Substitutions in a minibinder against a TOBE domain-containing protein

The target is a TOBE domain-containing protein from Rhodobacterales.

Target sequence: MNFLSVTKTADRLMFGDGQSVAASGKLAELPNGNYMAGFRPNHLEIAKHSPDALEFTATLSVTEITGSETFVHLDHHGERWVGLIHGVHSLDIGKPITVHLDPSHVYIFGEDGRLFAPASYALAA

Starting binder sequence: SRRRREEEARRLFFRLLSILEIMRTFLRQMRRILRMIEAARRRGGGDDDDEDIRALREFYRELRREFEKIFRAAERVMDEFEELLERLQ

Predicted complex (target, then binder):
Amino acid sequence: MNFLSVTKTADRLMFGDGQSVAASGKLAELPNGNYMAGFRPNHLEIAKHSPDALEFTATLSVTEITGSETFVHLDHHGERWVGLIHGVHSLDIGKPITVHLDPSHVYIFGEDGRLFAPASYALAA
Amino acid sequence: SRRRREEEARRLFFRLLSILEIMRTFLRQMRRILRMIEAARRRGGGDDDDEDIRALREFYRELRREFEKIFRAAERVMDEFEELLERLQ
Repeated sequence: MNFLSVTKTADRLMFGDGQSVAASGKLAELPNGNYMAGFRPNHLEIAKHSPDALEFTATLSVTEITGSETFVHLDHHGERWVGLIHGVHSLDIGKPITVHLDPSHVYIFGEDGRLFAPASYALAA
Repeated sequence: SRRRREEEARRLFFRLLSILEIMRTFLRQMRRILRMIEAARRRGGGDDDDEDIRALREFYRELRREFEKIFRAAERVMDEFEELLERLQ
């Protein structure tokens, strides 16, 4: 699971780069403060598949093509991320790349590791 | 040619180093999830049916499946090394 820091401020989850999403359902009731967002490597995408997708710029350090998939090793503000991207991609090692993440795949954790809920996926239940 | 074989060996070595870096990050992430599961168990008195623990275990299993894919890539690179060494004998 990849991590990034988020902040709950009133009715929004703030990602620190100007991006935010509405804190709805269980997330709306969270105390304001700092949390960790978690997401799976296979939910990182090179292409934007939704207008609501979060966008991050990270430095590419490693790639490995395995059959029809590409592993990417990224540095996002000192946090190491791994992505498992569909398809064969030729990417520039050592350069910034833009990756996308559907917020419905994000899980919110407290500093103590407590899971509070996905942004929208588990809330749909 | 010797030069071509040396270039192939370097390529396989750097590819193996790349795979090992990816695997190392997966193992760190898997270890972090296991620590979060243990913390959740302590809060809940060891209840393995807790919704938080179930969700964290699902994350671990999926991450392990993805790790197995990169692990198999490492095995293929090692097989290529063995074949290269056999041609040098």

All structures and outcomes described here are model predictions, and none comes from an experiment.

Q: In the binder's first helix, Glu21 only grazes target Val62, His73 and Arg80. What does p.Glu21Arg do?

A: It is predicted to be advantageous and enters the working design. Arg21 lies against target Val62, and its longer stem may gain enough there to offset the like charge of target Arg80 nearby.

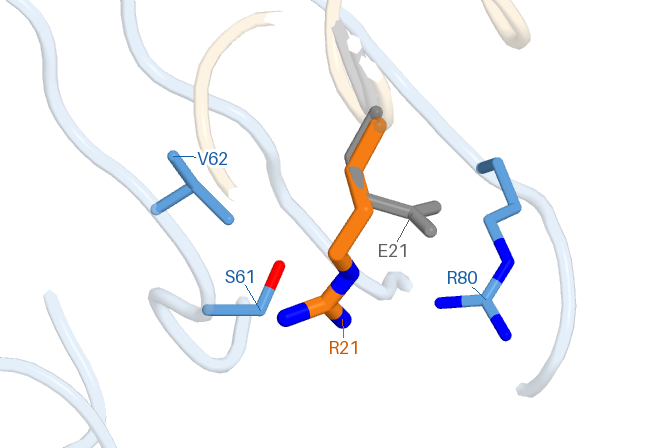
Binder p.Glu21Arg near target Ser61, Val62 and Arg80, with the old side chain gray, the new one orange and target residues blue. Each close-up shows one of several predicted models, with close polar atoms joined by dashes; only those that persist from model to model count as bonds in the text.

Q: Binder Glu66, in the second helix, touches target Pro41 and Leu84. How does p.Glu66Ile fare?

A: Computed binding goes up, and Ile66 is kept. It holds both contacts and adds target Asn42 and Phe71. This largely nonpolar patch probably suits a hydrocarbon better than a carboxylate.

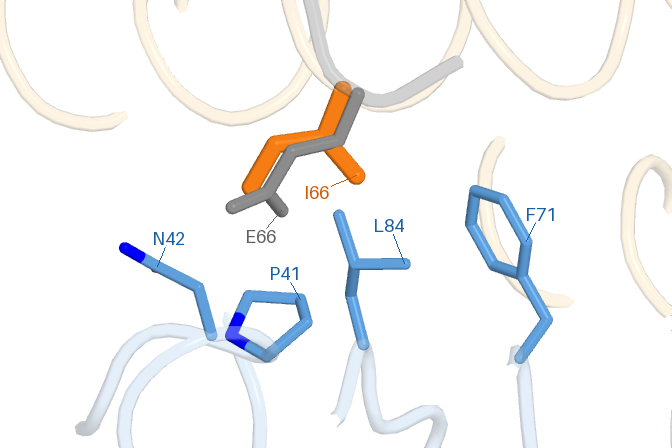
Binder p.Glu66Ile with target Pro41, Asn42, Phe71 and Leu84.

Q: One turn along, binder Ile70 rests against target Glu64 and Phe71. What follows from p.Ile70Arg?

A: The substitution is predicted to be severely damaging, so Ile70 stays. The complex cannot be modelled reliably, leaving no contacts to interpret. A long, charged side chain may fit poorly beside the target's Phe71 ring.

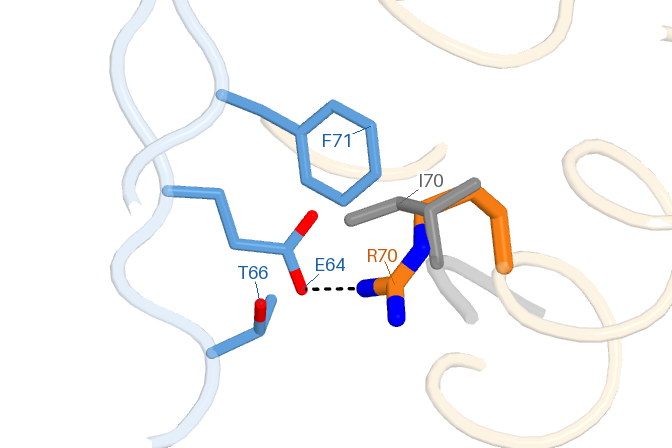
Binder p.Ile70Arg with target Glu64, Thr66 and Phe71.

Q: In the first helix, binder Phe26 meets target Pro41, Phe71 and Val82, while binder Ile33 meets target Met1. What happens with p.Phe26Leu and p.Ile33Leu together?

A: Computed binding rises, and both are carried forward. Leu26 retains only target Val82, and Leu33 still touches target Met1. Binder Ser18, Thr25 and Leu56 gain contacts with target Val62, Arg80 and Leu115, respectively. A smaller residue at 26 may let the helices settle closer, but neither substitution can be credited alone.

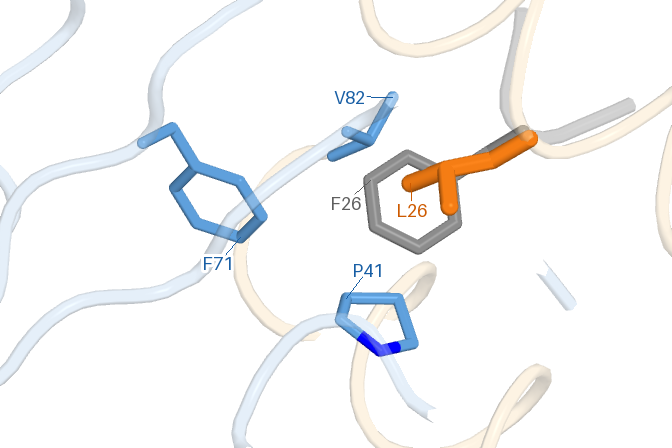
Binder p.Phe26Leu with target Pro41, Phe71 and Val82.

Q: Binder Ile22, in the first helix, nestles against target Val62, Phe71 and Val82. What is the effect of p.Ile22Met?

A: Computed binding goes down sharply, and Ile22 remains. Met22 trades target Val82 for His73, while binder Arg21 loses target Val62 and binder Leu56 loses target Leu115. The site seems to need isoleucine's compact, branched shape as well as its hydrophobicity.

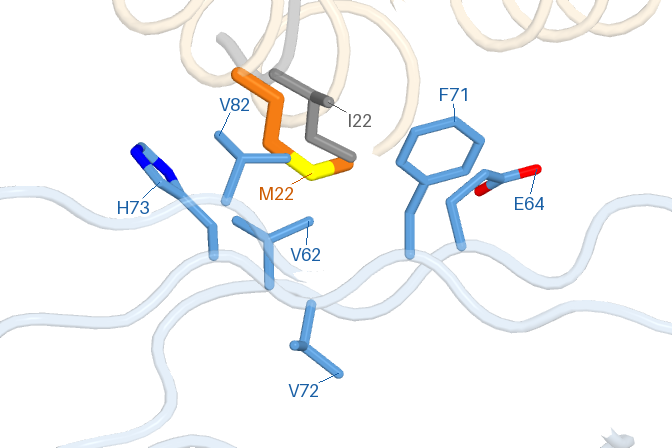
Binder p.Ile22Met with target Val62, Glu64, Phe71, Val72, His73 and Val82.

Q: Binder Arg28, in the first helix, sits near the like charge of target Arg80. What comes of p.Arg28Ile?

A: It is predicted to be tolerated, with no clear gain, and is not adopted. Ile28 makes no lasting target contact. Any repulsion from the arginine was probably minor.

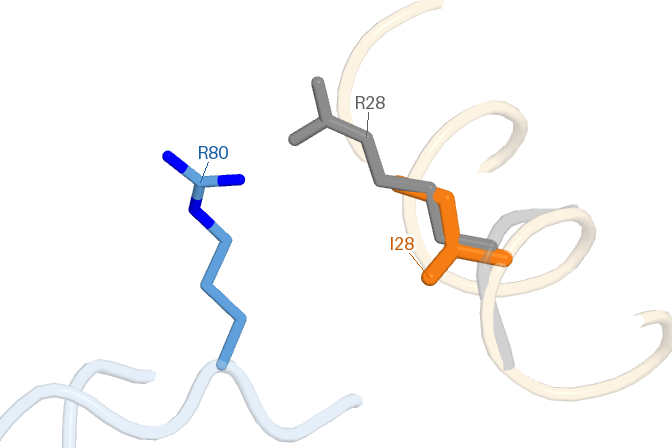
Binder p.Arg28Ile near target Arg80.

Q: In the second helix, binder Glu62 lies against target Arg40. How does p.Glu62Trp compare?

A: It is predicted to be damaging and is dropped. Trp62 touches the same arginine and finds no further partner. Its bulky ring may be awkward at this polar spot.

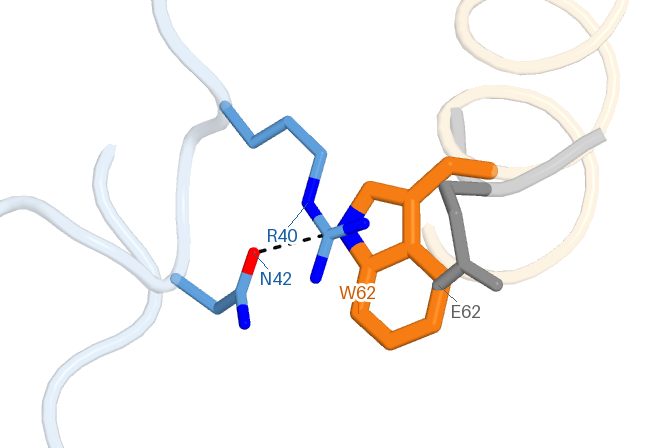
Binder p.Glu62Trp with target Arg40 and Asn42.

Q: Binder Arg21 touches target Val62, and binder Leu26 touches target Val82. What do p.Arg21Lys and p.Leu26Tyr do together?

A: Computed binding falls steeply, so neither is kept. Lys21 holds target Val62, Tyr26 reaches target Pro41, Phe71 and Val82, and binder Ser18 loses target Val62. Crowding or a buried hydroxyl at 26 could be responsible, though the lysine's share is unknown.

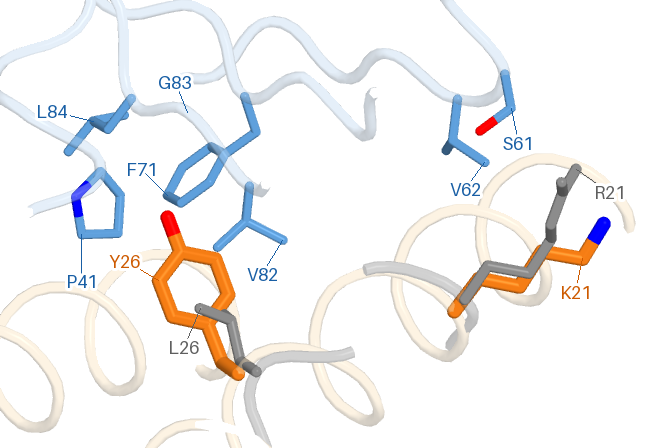
Binder p.Leu26Tyr and p.Arg21Lys with target Pro41, Val62, Phe71, Val82 and neighbouring residues.

Q: Binder Ile22 contacts target Val62, Phe71 and Val82, and binder Ile70 contacts target Glu64 and Phe71. What results from p.Ile22Met with p.Ile70Ala?

A: The pair is predicted to be damaging, and both isoleucines stay. Met22 touches target Phe71, His73 and Val82 but leaves Val62, while Ala70 keeps only target Phe71. The drop is milder than with Met22 alone, perhaps because alanine makes room for methionine.

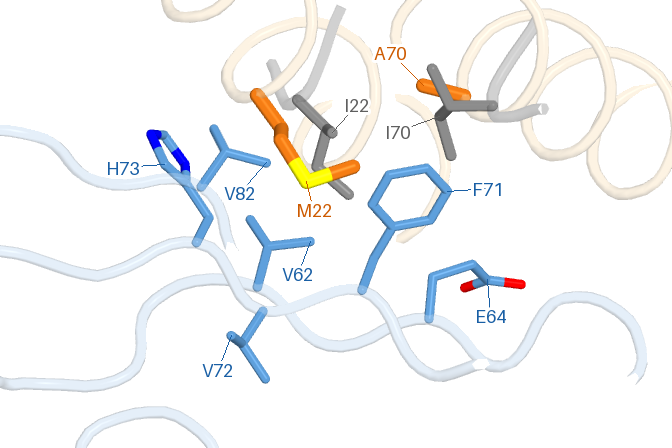
Binder p.Ile22Met and p.Ile70Ala with target Val62, Glu64, Phe71, Val72, His73 and Val82.

Q: Binder Glu62 still borders target Arg40. What about p.Glu62Ser?

A: Computed binding holds roughly level, and the working design keeps glutamate. Ser62 also touches target Arg40. The negative charge therefore looks dispensable, suggesting that tryptophan's problem is bulk or hydrophobicity.

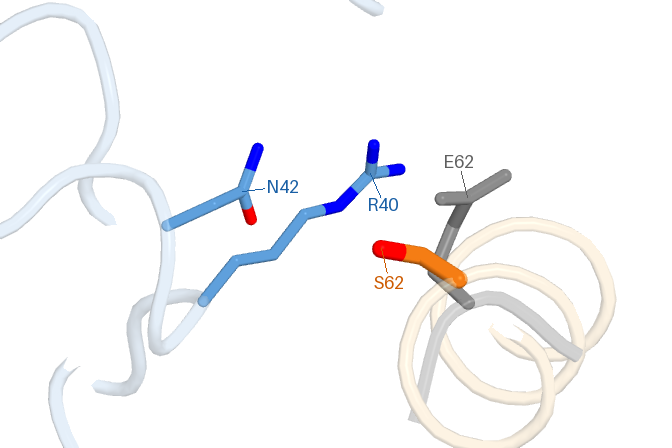
Binder p.Glu62Ser with target Arg40 and Asn42.

Q: Early in the first helix, binder Arg15 runs along target Glu64 and forms a salt bridge with it. How does p.Arg15Val turn out?

A: Computed binding goes down, and Arg15 is retained. Val15 hardly reaches target Glu64. A short, nonpolar side chain has no way to hydrogen bond with that carboxylate, which likely explains the loss.

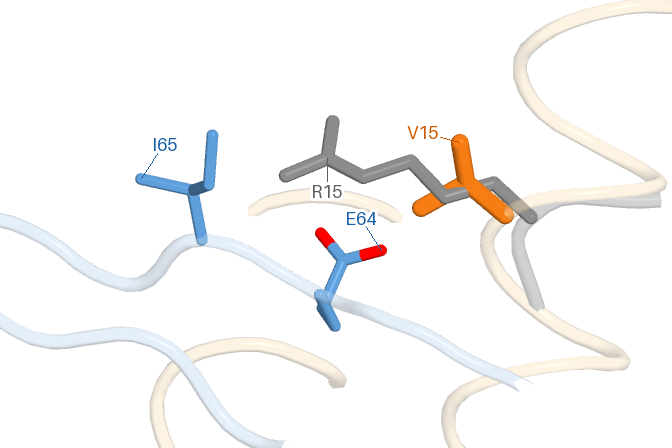
Binder p.Arg15Val with target Glu64 and Ile65.

Q: Binder Ser18, in the first helix, touches target Val62, and binder Ala73, in the second, skims target Glu64 and Thr66. What do p.Ser18Gly and p.Ala73Phe bring together?

A: They are predicted to be advantageous, and both join the working design. Gly18 all but leaves target Val62, whereas Phe73 covers target Glu64 and Thr66, and binder Ile70 gives up its Glu64 contact. The ring plausibly fills space that alanine left open, but its effect cannot be separated from the glycine's.

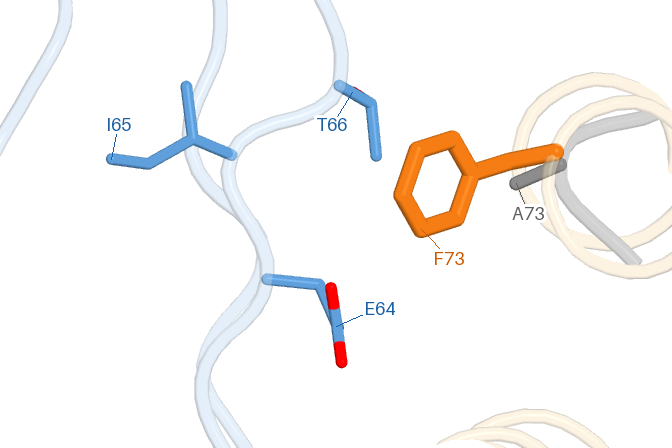
Binder p.Ala73Phe with target Glu64, Ile65 and Thr66.

Q: In the first helix, binder Ile19 leans on target Glu64, and binder Ile22 now touches target Val62, Phe71, His73 and Val82. What happens with p.Ile19Leu plus p.Ile22Trp?

A: The combination is predicted to be heavily damaging and is discarded. Leu19 keeps target Glu64, and Trp22 adds target Val72 to the existing contacts. However, binder Gln29, Leu56 and Phe59 lose their packing against target Met1, Leu115 and Phe39, respectively. The large ring may lever the binder out of position, although Leu19 could contribute.

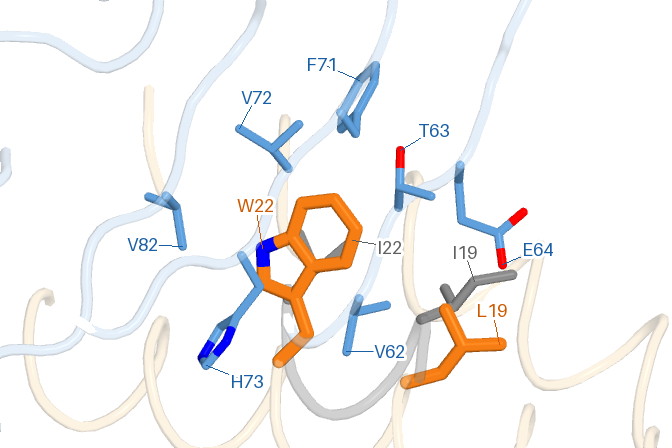
Binder p.Ile22Trp and p.Ile19Leu with target Val62, Glu64, Phe71, His73, Val82 and neighbouring residues.

Q: Binder Glu58, in the second helix, just brushes target Arg40. What does p.Glu58Asp do?

A: It is predicted to be tolerated, leaving the working design unchanged. Asp58 is equally marginal to target Arg40, so the length of this acidic side chain seems unimportant.

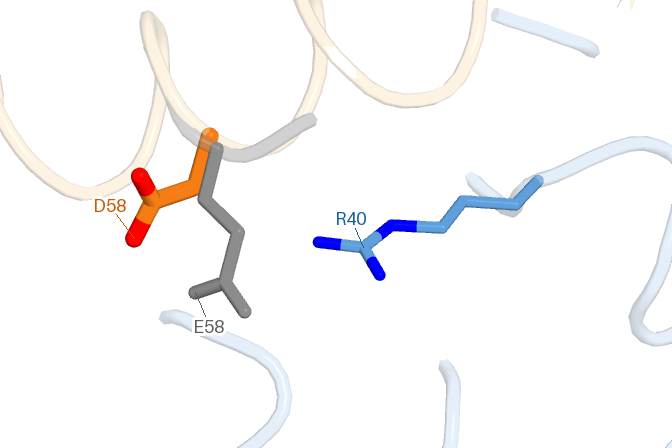
Binder p.Glu58Asp near target Arg40.

Q: Near the start of the second helix, binder Asp52 touches Leu115 in a target loop. How does p.Asp52Glu fare?

A: Computed binding scarcely moves, and Asp52 stays. Glu52 keeps the contact and adds a hydrogen bond to the backbone of target Leu115. Such a bond at the interface's edge may do little more than replace one with water.

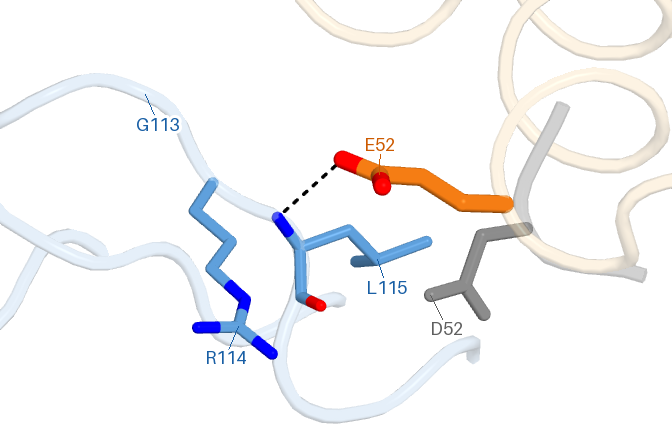
Binder p.Asp52Glu with target Gly113, Arg114 and Leu115.

Q: Binder Lys69, in the second helix, forms a salt bridge with target Glu69 and rests on target Phe71. What follows from p.Lys69Leu?

A: This step is predicted to be tolerated but is not carried forward. Leu69 loses the salt bridge and keeps target Phe71. The charge pair may be worth little, or nonpolar contact may compensate for it.

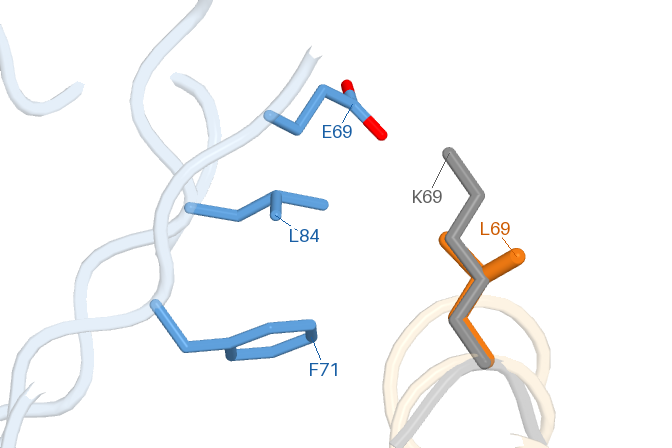
Binder p.Lys69Leu with target Glu69, Phe71 and Leu84.

Q: Binder Glu51, at the start of the second helix, has no consistent target partner. What is the effect of p.Glu51Asp?

A: Computed binding is about the same, and Glu51 remains. Asp51 has no partner either. Elsewhere, polar contacts appear with the target loop from Asp112 to Leu115 and some packing is lost, apparently to no net effect.

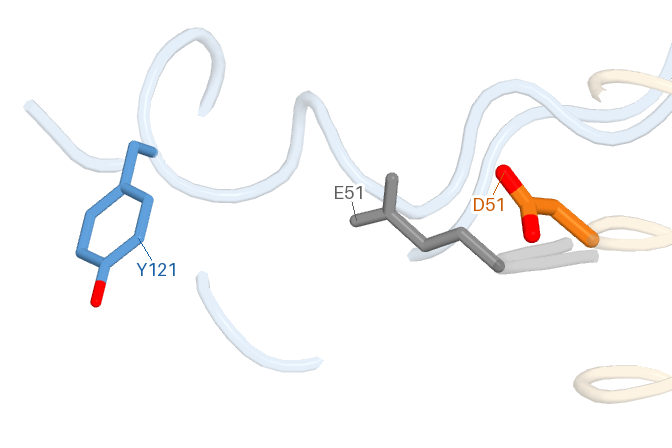
Binder p.Glu51Asp near target Tyr121.

Q: Binder Arg15 still forms its salt bridge with target Glu64. What comes of p.Arg15Gln?

A: The prediction is that it is tolerated, and the working design keeps arginine. Gln15 lies along target Glu64 and hydrogen bonds to it. Set beside valine, this suggests that reach and a hydrogen bond donor matter more than positive charge.

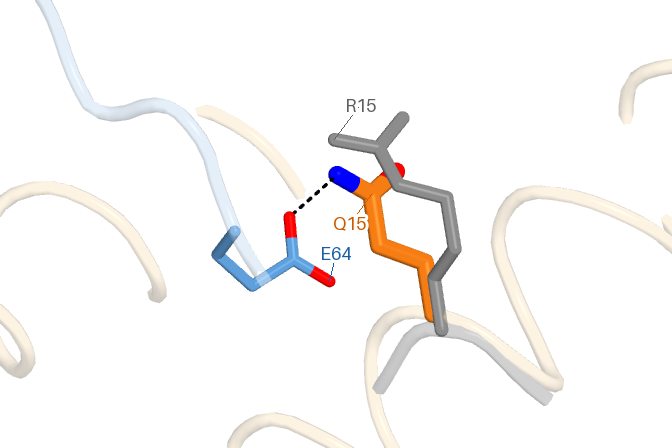
Binder p.Arg15Gln with target Glu64.

Q: Binder Ile22 touches target Val62, Phe71, His73 and Val82, while binder Lys69 pairs with target Glu69 and touches target Phe71. What do p.Ile22Met and p.Lys69Leu do together?

A: Computed binding goes down, and neither is adopted. Met22 exchanges target Val82 for Val72, Leu69 only grazes target Phe71 and Leu84, and binder Arg21 loses target Val62. Since Leu69 alone is tolerated, methionine is the likelier cause.

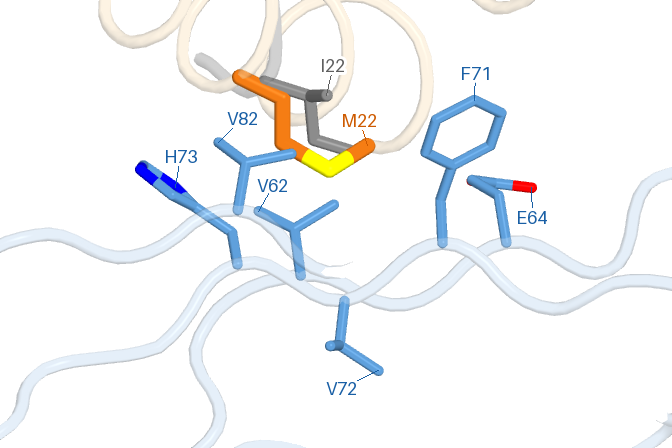
Binder p.Ile22Met with target Val62, Glu64, Phe71, Val72, His73 and Val82.

The best design overall carries p.Ser18Gly, p.Glu21Arg, p.Phe26Leu, p.Ile33Leu, p.Glu66Ile and p.Ala73Phe. Its computed binding is far above the starting binder's, and its interface is modelled with confidence.

Final binder sequence: SRRRREEEARRLFFRLLGILRIMRTLLRQMRRLLRMIEAARRRGGGDDDDEDIRALREFYRELRRIFEKIFRFAERVMDEFEELLERLQ

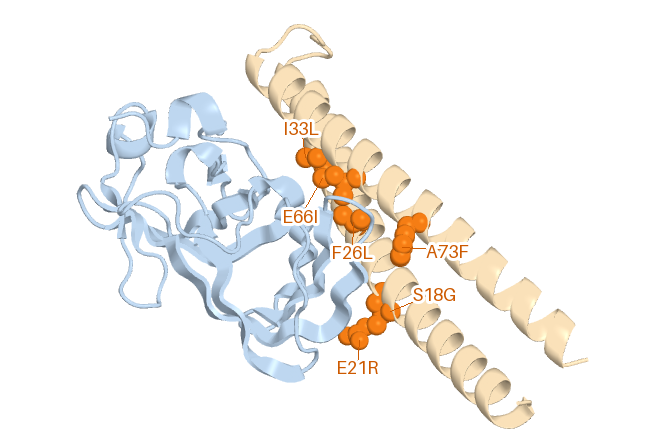
The final complex, with the target pale blue, the binder pale orange and side chains that differ from the start as orange spheres.

The predictions favor medium-sized nonpolar side chains over the target's Pro41, Val62, Phe71, Val82 and Leu84, supplied by binder Ile22, Ile66 and Ile70, along with Leu26, which arrived paired with Leu33. Around that core, they favor binder Arg21 against target Val62, a long hydrogen bond donor at binder position 15 for target Glu64, and binder Phe73 over target Glu64 and Thr66, tested only alongside Gly18.

Binder Thr25 hydrogen bonds to target His73 and binder Gln29 to target Met1 and Asn2, while binder Met36, Leu56 and Phe59 cover the patch around target Phe3, Tyr107 and Phe109. These binder positions are never varied, so their preferences remain open. Binder positions 28, 51, 52, 58 and 69 tolerate the substitutions tried, and position 62 accepts serine.

The predictions argue against methionine at binder position 22, arginine at 70, tryptophan at 62 and valine at 15. Tryptophan at 22 and tyrosine at 26 also look unfavorable, though each is seen only with a second substitution. In the core, a side chain's fit appears to matter more than how many target residues it reaches.